An exposed tryptophan, set among arginines and a lysine on a short helix, was the most distinctive residue of this site. The target was a peptidase C1A papain C-terminal domain-containing protein from Boreoeutheria, possibly just one domain of it, and the binder was a 92-residue minibinder. All structures and effects here came from computational prediction, not measurement.

Target sequence: MTLEEGFKYRLGTLPPSPLLLSMNEVTASLAETTDLPEFFIASYKWPGWTHGPLDQKNCAASWAFSTASVAADRIAIQSQGRYTANLSPQNLISCCAKKRHGCNSGSVDRAWWYLRKRGLVSHACYPLFKDQNATNNGCAMASRSDGRGKRHATTPCPNSIEKSNRIYQCSPPYRVSSNETEIMREIMQNGPVQAIMQVHEDFFNYKTGIYRHITSTNEDSEKYRKFRTHAVKLTGWGTLRGAHGQKEKFWVCNTLQLNSYCEVSILESSVPLLPVLYYSVIS

Starting binder: GDAFDRLAAELLELVPFFENAEERRRFLERIVARNPELSRREGERLIRIVDRFFEIFQAPDSESRRLLRELERSGLASRRIIREMRELLDEF

Here is the predicted structure of the unmutated complex.
Amino acid sequence: MTLEEGFKYRLGTLPPSPLLLSMNEVTASLAETTDLPEFFIASYKWPGWTHGPLDQKNCAASWAFSTASVAADRIAIQSQGRYTANLSPQNLISCCAKKRHGCNSGSVDRAWWYLRKRGLVSHACYPLFKDQNATNNGCAMASRSDGRGKRHATTPCPNSIEKSNRIYQCSPPYRVSSNETEIMREIMQNGPVQAIMQVHEDFFNYKTGIYRHITSTNEDSEKYRKFRTHAVKLTGWGTLRGAHGQKEKFWVCNTLQLNSYCEVSILESSVPLLPVLYYSVIS
Amino acid sequence: GDAFDRLAAELLELVPFFENAEERRRFLERIVARNPELSRREGERLIRIVDRFFEIFQAPDSESRRLLRELERSGLASRRIIREMRELLDEF
């Protein structure tokens, strides 16, 4: 799969604006700087309150899938399990970017705008449509909030079996420092974060193990330096020990496509993370 | 001019990321400092525009349209910036 094909069918996150990258970062408070564990997985600390990967089915909308998933986990954690619904990426795909609706690339800042202003319904209420090109793929949900006591959409769920059309909103998203330790502390204290990673063509051959992008000086052509942006949910980290005691740290990310978690080298690859957003809500 | 309007339009898109007025003001002052081609008056005008849009963003939909019309009549923001605000409100 070429980088262009991968971006078109599997990725679908636009690069963040330079101004978004300039926003104030949240840093660790005056809390102690105790050693972080070598391994942390959000689902072990908050069992049942984090959500597994959704199958994107060749829908290039990681901006929507990652945003909905991070928001759902944070709501469940912050509410201490009171609200554990998975949130609808279809609600974002169909309603957030009306001019470009469907499985097209989008920006995470527009997704968080929508979550803060309108909110999302659950994935059960507004499931992912099999055919994104069908004539009824427009916004089917009036996820409006007037800010006063409105906790339900004004329309019934697109899934007629689901009775609950509750709206979930978030408080202001904030930027997490790009410092590795600060990201780890944020995940461990508050739950999964959204990150935008740079993905090269070799990512599409990843199956298992720690993904690393290897740049060869002998092959530093424009082709091997090309990348696209991809939004993922970071759920933890780990440390792999080699035979001679060497350590390699990695992020555990919830990537989207069909499967599964992926492991991305923290320090040994040129896989820059742009940990942009995170979030919580209460209504 | 055109550079002012482009910067303002970009800042409007960051409005959902502001939690309170103090954090918003600190961020906007840093952005103005990074753009020394802006006069002091232009810098304050930029901050006032973003502040007014934050109020519009937080308001219920019926109030948002009224507040936007009031801002338009005030002349604080150019017609291009008002159009960008309206498009953002309509998009969501």

That tryptophan, Trp113, met the binder's Pro16, Phe53, Phe57, Leu88 and Phe92, with target Arg110, Arg116, Lys117 and Arg118 around it. The binder's first two helices covered a second patch, formed by target Leu19, Leu20 and Met23. Each mutant was compared with the parent sequence, meaning the best design up to that point.

E13D with E91Q was predicted to be neutral. Like Glu13, the binder's Asp13 formed a salt bridge with target Arg110 while sitting near the like-charged Asp109. Gln91 gave up the glutamate's bridge to Arg110 and touched target Cys96 and Lys98 instead. Neither substitution was kept.

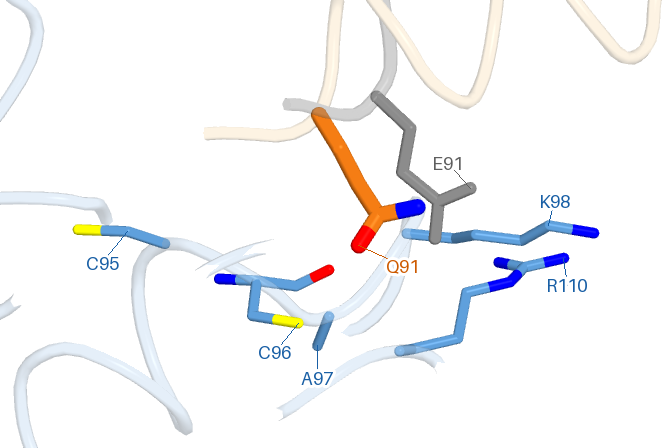
E91Q near target Cys96, Lys98 and Arg110, with the old side chain in gray, the new one in orange and target residues in blue. Throughout, dashed lines are the polar contacts of just the one model drawn; the discussion ignores those that don't recur across predictions.

The P16A, F92Y mutant was a better predicted binder. In helix 1, Ala16 preserved the proline's contact with Trp113 and its backbone hydrogen bond to Arg116, and also nestled against that arginine. At the binder's C-terminus, Tyr92 left Arg110, Trp113, Tyr114 and Arg118 for target Cys139 and Ala142. Alanine may have suited the helix better than proline, but the two effects could not be separated. This became the parent sequence.

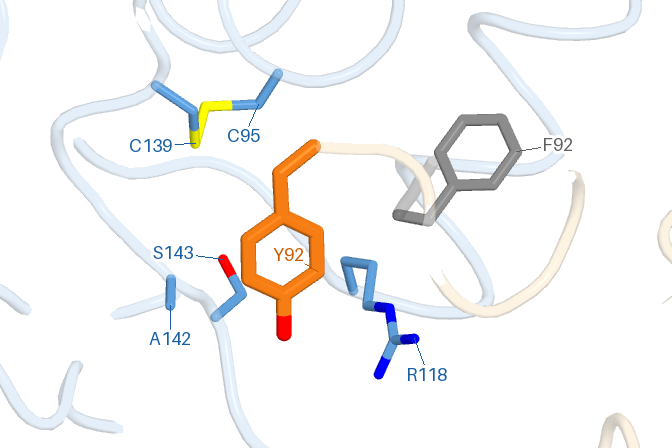
F92Y near target Arg118, Cys139 and Ala142, with the old binder laid onto the new pose.

With L14M and V15F, predicted affinity fell sharply. The binder's Leu14 had rested against target Leu19 and Leu20, while Val15 only grazed Trp113 and Arg116. The mutant could not be placed reliably, so there were no new contacts to read, though a phenyl ring may have been too bulky at position 15.

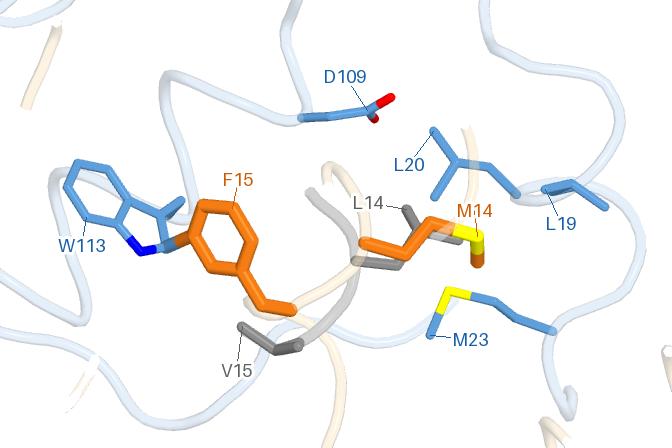
L14M and V15F with target Leu19, Leu20, Met23 and Trp113.

Combining A16Q with S64A made predicted binding much weaker. Gln16 reached target Trp112 and Pro173 and added hydrogen bonds to the backbone of Asp109 and Trp113, while Ala64 in helix 4 lost the serine's faint contact with Lys117. Meanwhile, the binder's Leu89 let go of Trp113 and Arg118. The longer side chain at 16 may have gained its contacts by disturbing the fit nearby.

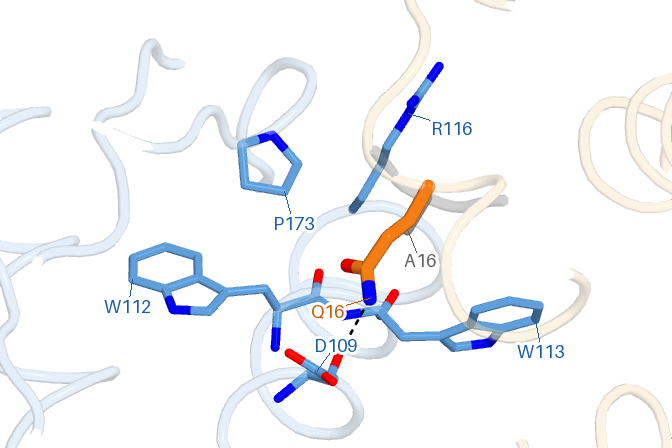
A16Q with target Asp109, Trp112, Trp113, Arg116 and Pro173.

L14V with V15F was predicted to be strongly deleterious. No dependable binding mode emerged. Valine offered less reach toward target Leu19 and Leu20 than leucine and generally favors helices less. Recurring alongside a different residue at 14, V15F was the common suspect, although it was never tested alone.

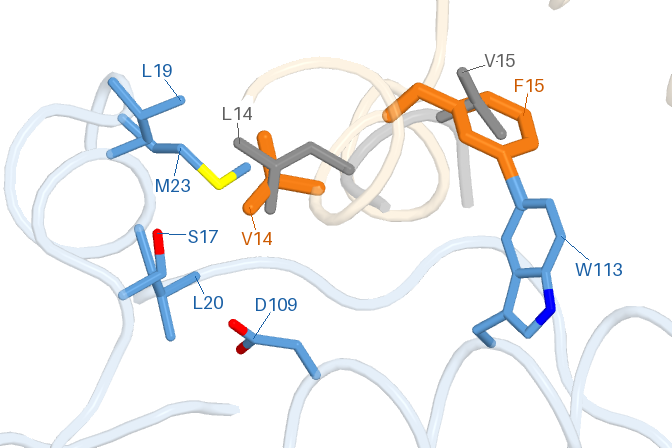
L14V and V15F with target Leu19, Leu20, Met23 and Trp113.

The mutant carrying D61Q and E87S was predicted to bind more weakly. In helix 4, the binder's Asp61 had formed a salt bridge with target Arg118, which Gln61 reduced to a hydrogen bond. Glu87 in helix 5 had no consistent partner, and Ser87 merely brushed target Lys99. Removing negative charge opposite such a basic surface was a plausible cause.

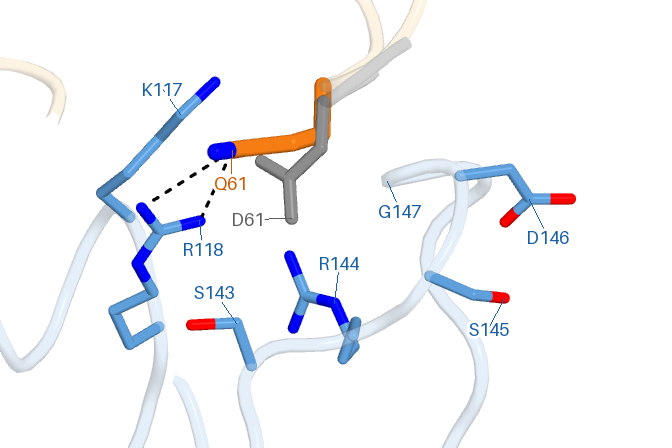
D61Q with target Lys117, Arg118 and Arg144.

V15Q together with F17V gave a far poorer predicted binder. The binder's Phe17 had spanned target Leu20, Met23, Asp109 and Pro173, a reach that valine could hardly match, and Gln15 put a polar group where Val15 had skimmed Trp113. The mutant's position on the target was too uncertain to confirm either explanation.

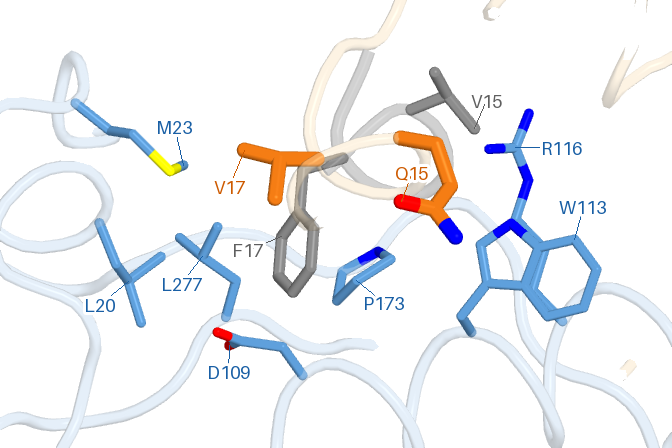
F17V and V15Q with target Leu20, Met23, Asp109, Trp113 and Pro173.

Predicted affinity rose with E70R and L89F. Position 70, in helix 4, had no lasting contact with the target as either residue. In helix 5, Phe89 retained the leucine's contact with Trp113 and its backbone hydrogen bond to Arg118, and extended to Lys117. A ring covering both the indole and the lysine's aliphatic stem was the likelier source of the gain, though an indirect effect of Arg70 remained possible. Both entered the parent sequence.

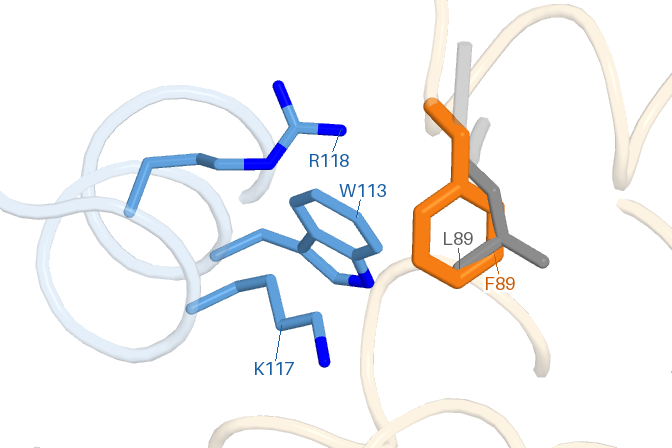
L89F with target Trp113, Lys117 and Arg118.

For F17Y plus L88K, predicted binding was far weaker. The binder's Phe17 had occupied a largely nonpolar hollow, now including target Trp112, and Leu88 had lain against Arg110 and Trp113, with a backbone hydrogen bond to the arginine. No trustworthy complex was obtained. Burying a hydroxyl or placing a lysine beside Arg110 could each have been costly.

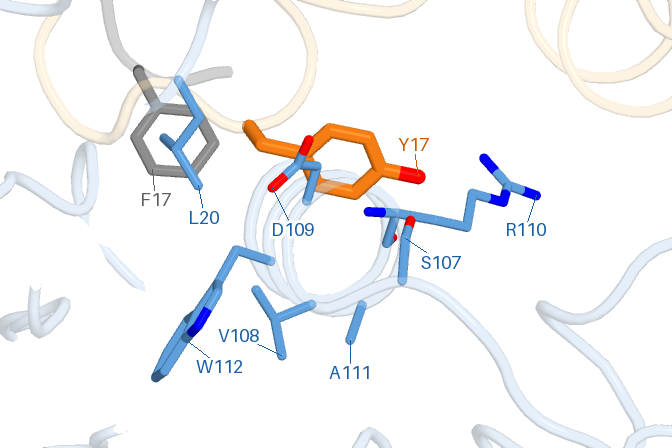
F17Y near target Leu20, Asp109 and Trp112, with the mutant laid onto the earlier design's pose.

The F18W, F54Q pair was predicted to be highly deleterious. Phe18, in the loop after helix 1, had contacted target Met23 and made a backbone hydrogen bond to Arg116, which Phe54 in helix 3 touched only lightly. The mutant found no convincing placement. Tryptophan may have been too large, or Gln54 may have weakened the binder's own hydrophobic core.

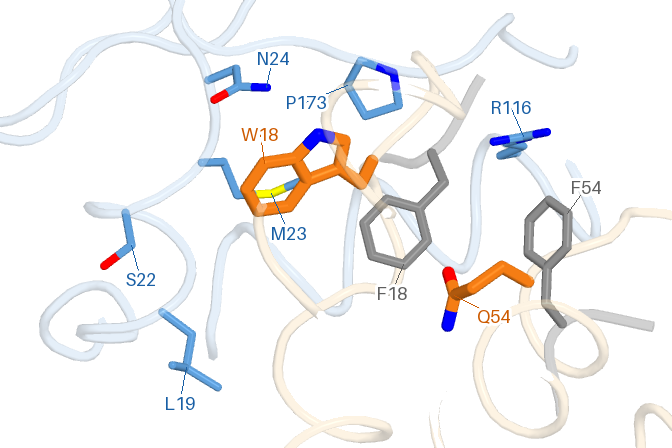
F18W and F54Q near target Met23 and Arg116, with the mutant laid onto the earlier design's pose.

A59D and Y92L brought a steep fall in predicted affinity. The binder's Ala59 had made a backbone hydrogen bond from its loop to target Lys117, while Tyr92 no longer held a stable contact in the parent sequence. With the mutant's binding mode unresolved, the contacts did not explain the loss.

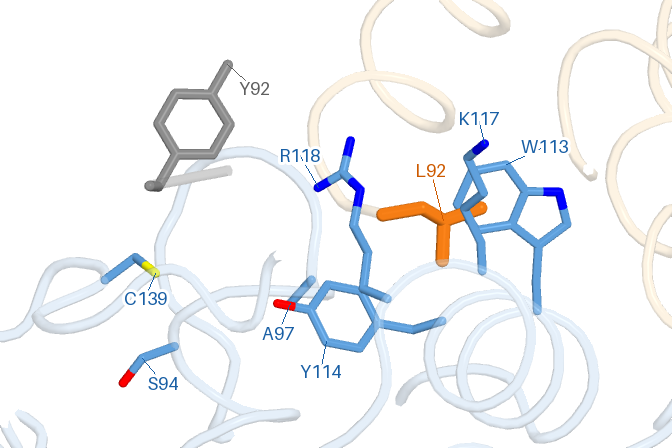
Y92L near target Trp113, Tyr114 and Arg118, with the mutant laid onto the earlier design's pose.

The A16G, Y92F mutant was predicted to bind much more weakly. Gly16 kept the backbone hydrogen bond to Arg116 but lost the alanine's contact with Trp113, and the binder's Leu88 lost its hydrogen bond to Arg110. Neither aromatic residue at 92 engaged the target consistently. Removing the methyl group probably both uncovered Trp113 and loosened helix 1, although Y92F may have contributed.

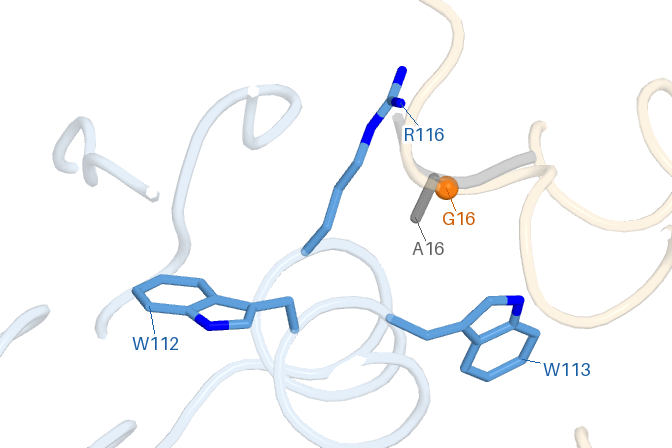
A16G with target Trp112, Trp113 and Arg116.

E13R with D90Q was predicted to be beneficial. The binder's Glu13 had sat close to the like-charged Asp109, whereas Arg13 formed a salt bridge with it and a hydrogen bond to target Ser107. Gln90, in the C-terminal loop, made only glancing contact with Cys95 and Arg110, where the aspartate had no regular partner. Turning repulsion into attraction was the probable explanation, consistent with the earlier Asp13 mutant, which kept the charge and gained nothing. Both substitutions were carried forward.

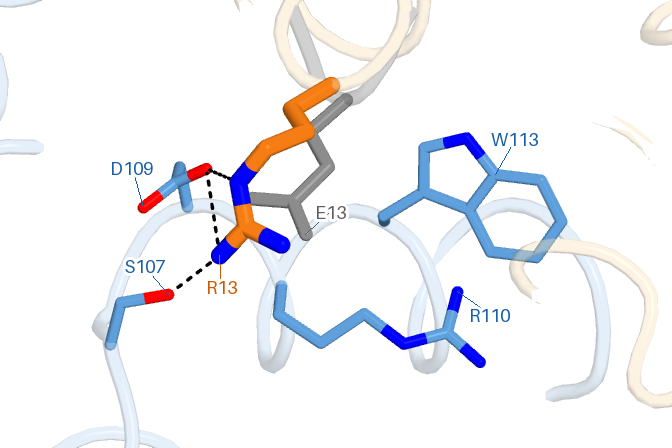
E13R with target Ser107, Asp109 and Arg110.

S64E and E84R left predicted affinity essentially unchanged. Unlike the serine, Glu64 formed salt bridges with target Lys117 and Arg118, while position 84 in helix 5 stayed out of regular contact. The binder's Asp61 already paired with this basic patch, so another acid may have added little. The parent sequence was retained.

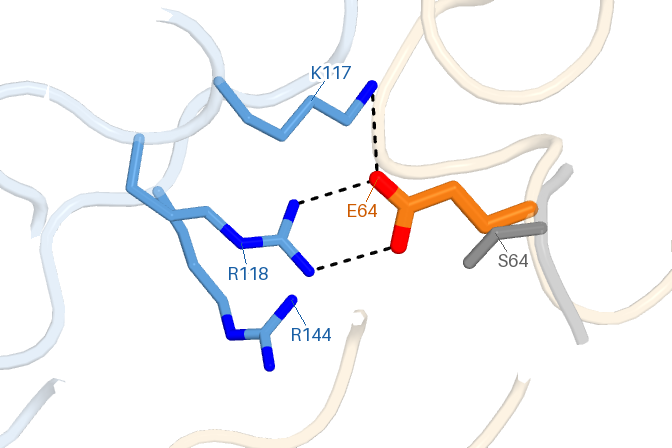
S64E with target Lys117, Arg118 and Arg144.

R13P with F27M produced a much poorer predicted binder. Pro13 lost the arginine's bonds to Ser107 and Asp109 and may have distorted helix 1. In helix 2, Met27 kept the phenylalanine's contacts with target Ser22 and Met23 and added Asn24, although the binder's Arg30 lost its hydrogen bond to that asparagine. The proline seemed the more likely cause.

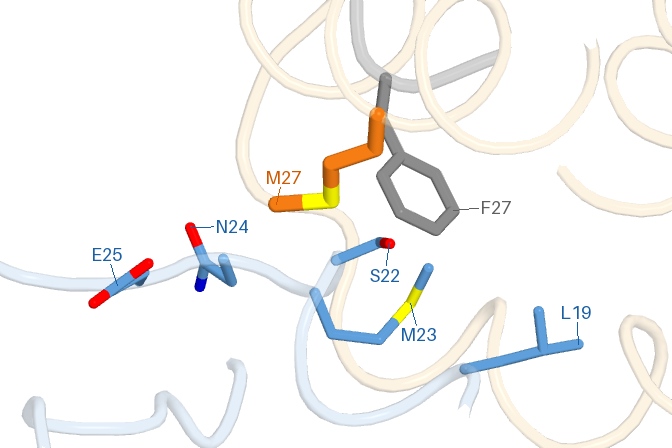
F27M with target Ser22, Met23 and Asn24.

The best design overall carried E13R, P16A, E70R, L89F, D90Q and F92Y. It was a far better predicted binder than the starting design, with a confidently modelled interface.

Final binder: GDAFDRLAAELLRLVAFFENAEERRRFLERIVARNPELSRREGERLIRIVDRFFEIFQAPDSESRRLLRRLERSGLASRRIIREMRELFQEY

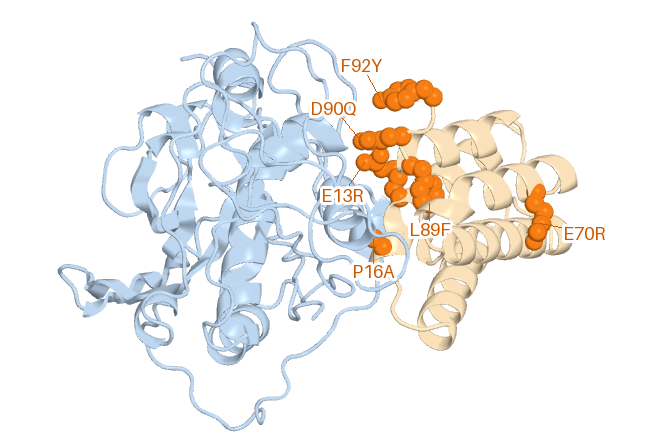
The final complex, with the target in pale blue, the binder in pale orange and side chains that differ from the start as orange spheres.

Taken together, the predictions favored nonpolar cover for target Trp113: a small alanine at binder position 16, leucine at 88 and phenylalanines at 57 and 89. Around target Leu19, Leu20 and Met23, they favored keeping the binder's Leu14, Phe17, Phe18 and Phe27, with Val15 alongside. For charge, they favored arginine at 13 opposite Asp109 and aspartate at 61 opposite Lys117 and Arg118, while backbone hydrogen bonds anchored the binder to Arg116, Lys117 and Arg118.

Since all substitutions came in pairs, the warnings applied to individual residues only by inference. The predictions disfavored mutants with proline at 13, methionine or valine at 14, phenylalanine or glutamine at 15, glycine or glutamine at 16, valine or tyrosine at 17, tryptophan at 18, aspartate at 59, glutamine at 61 or lysine at 88. They favored a close fit and matched charges over simply adding contacts.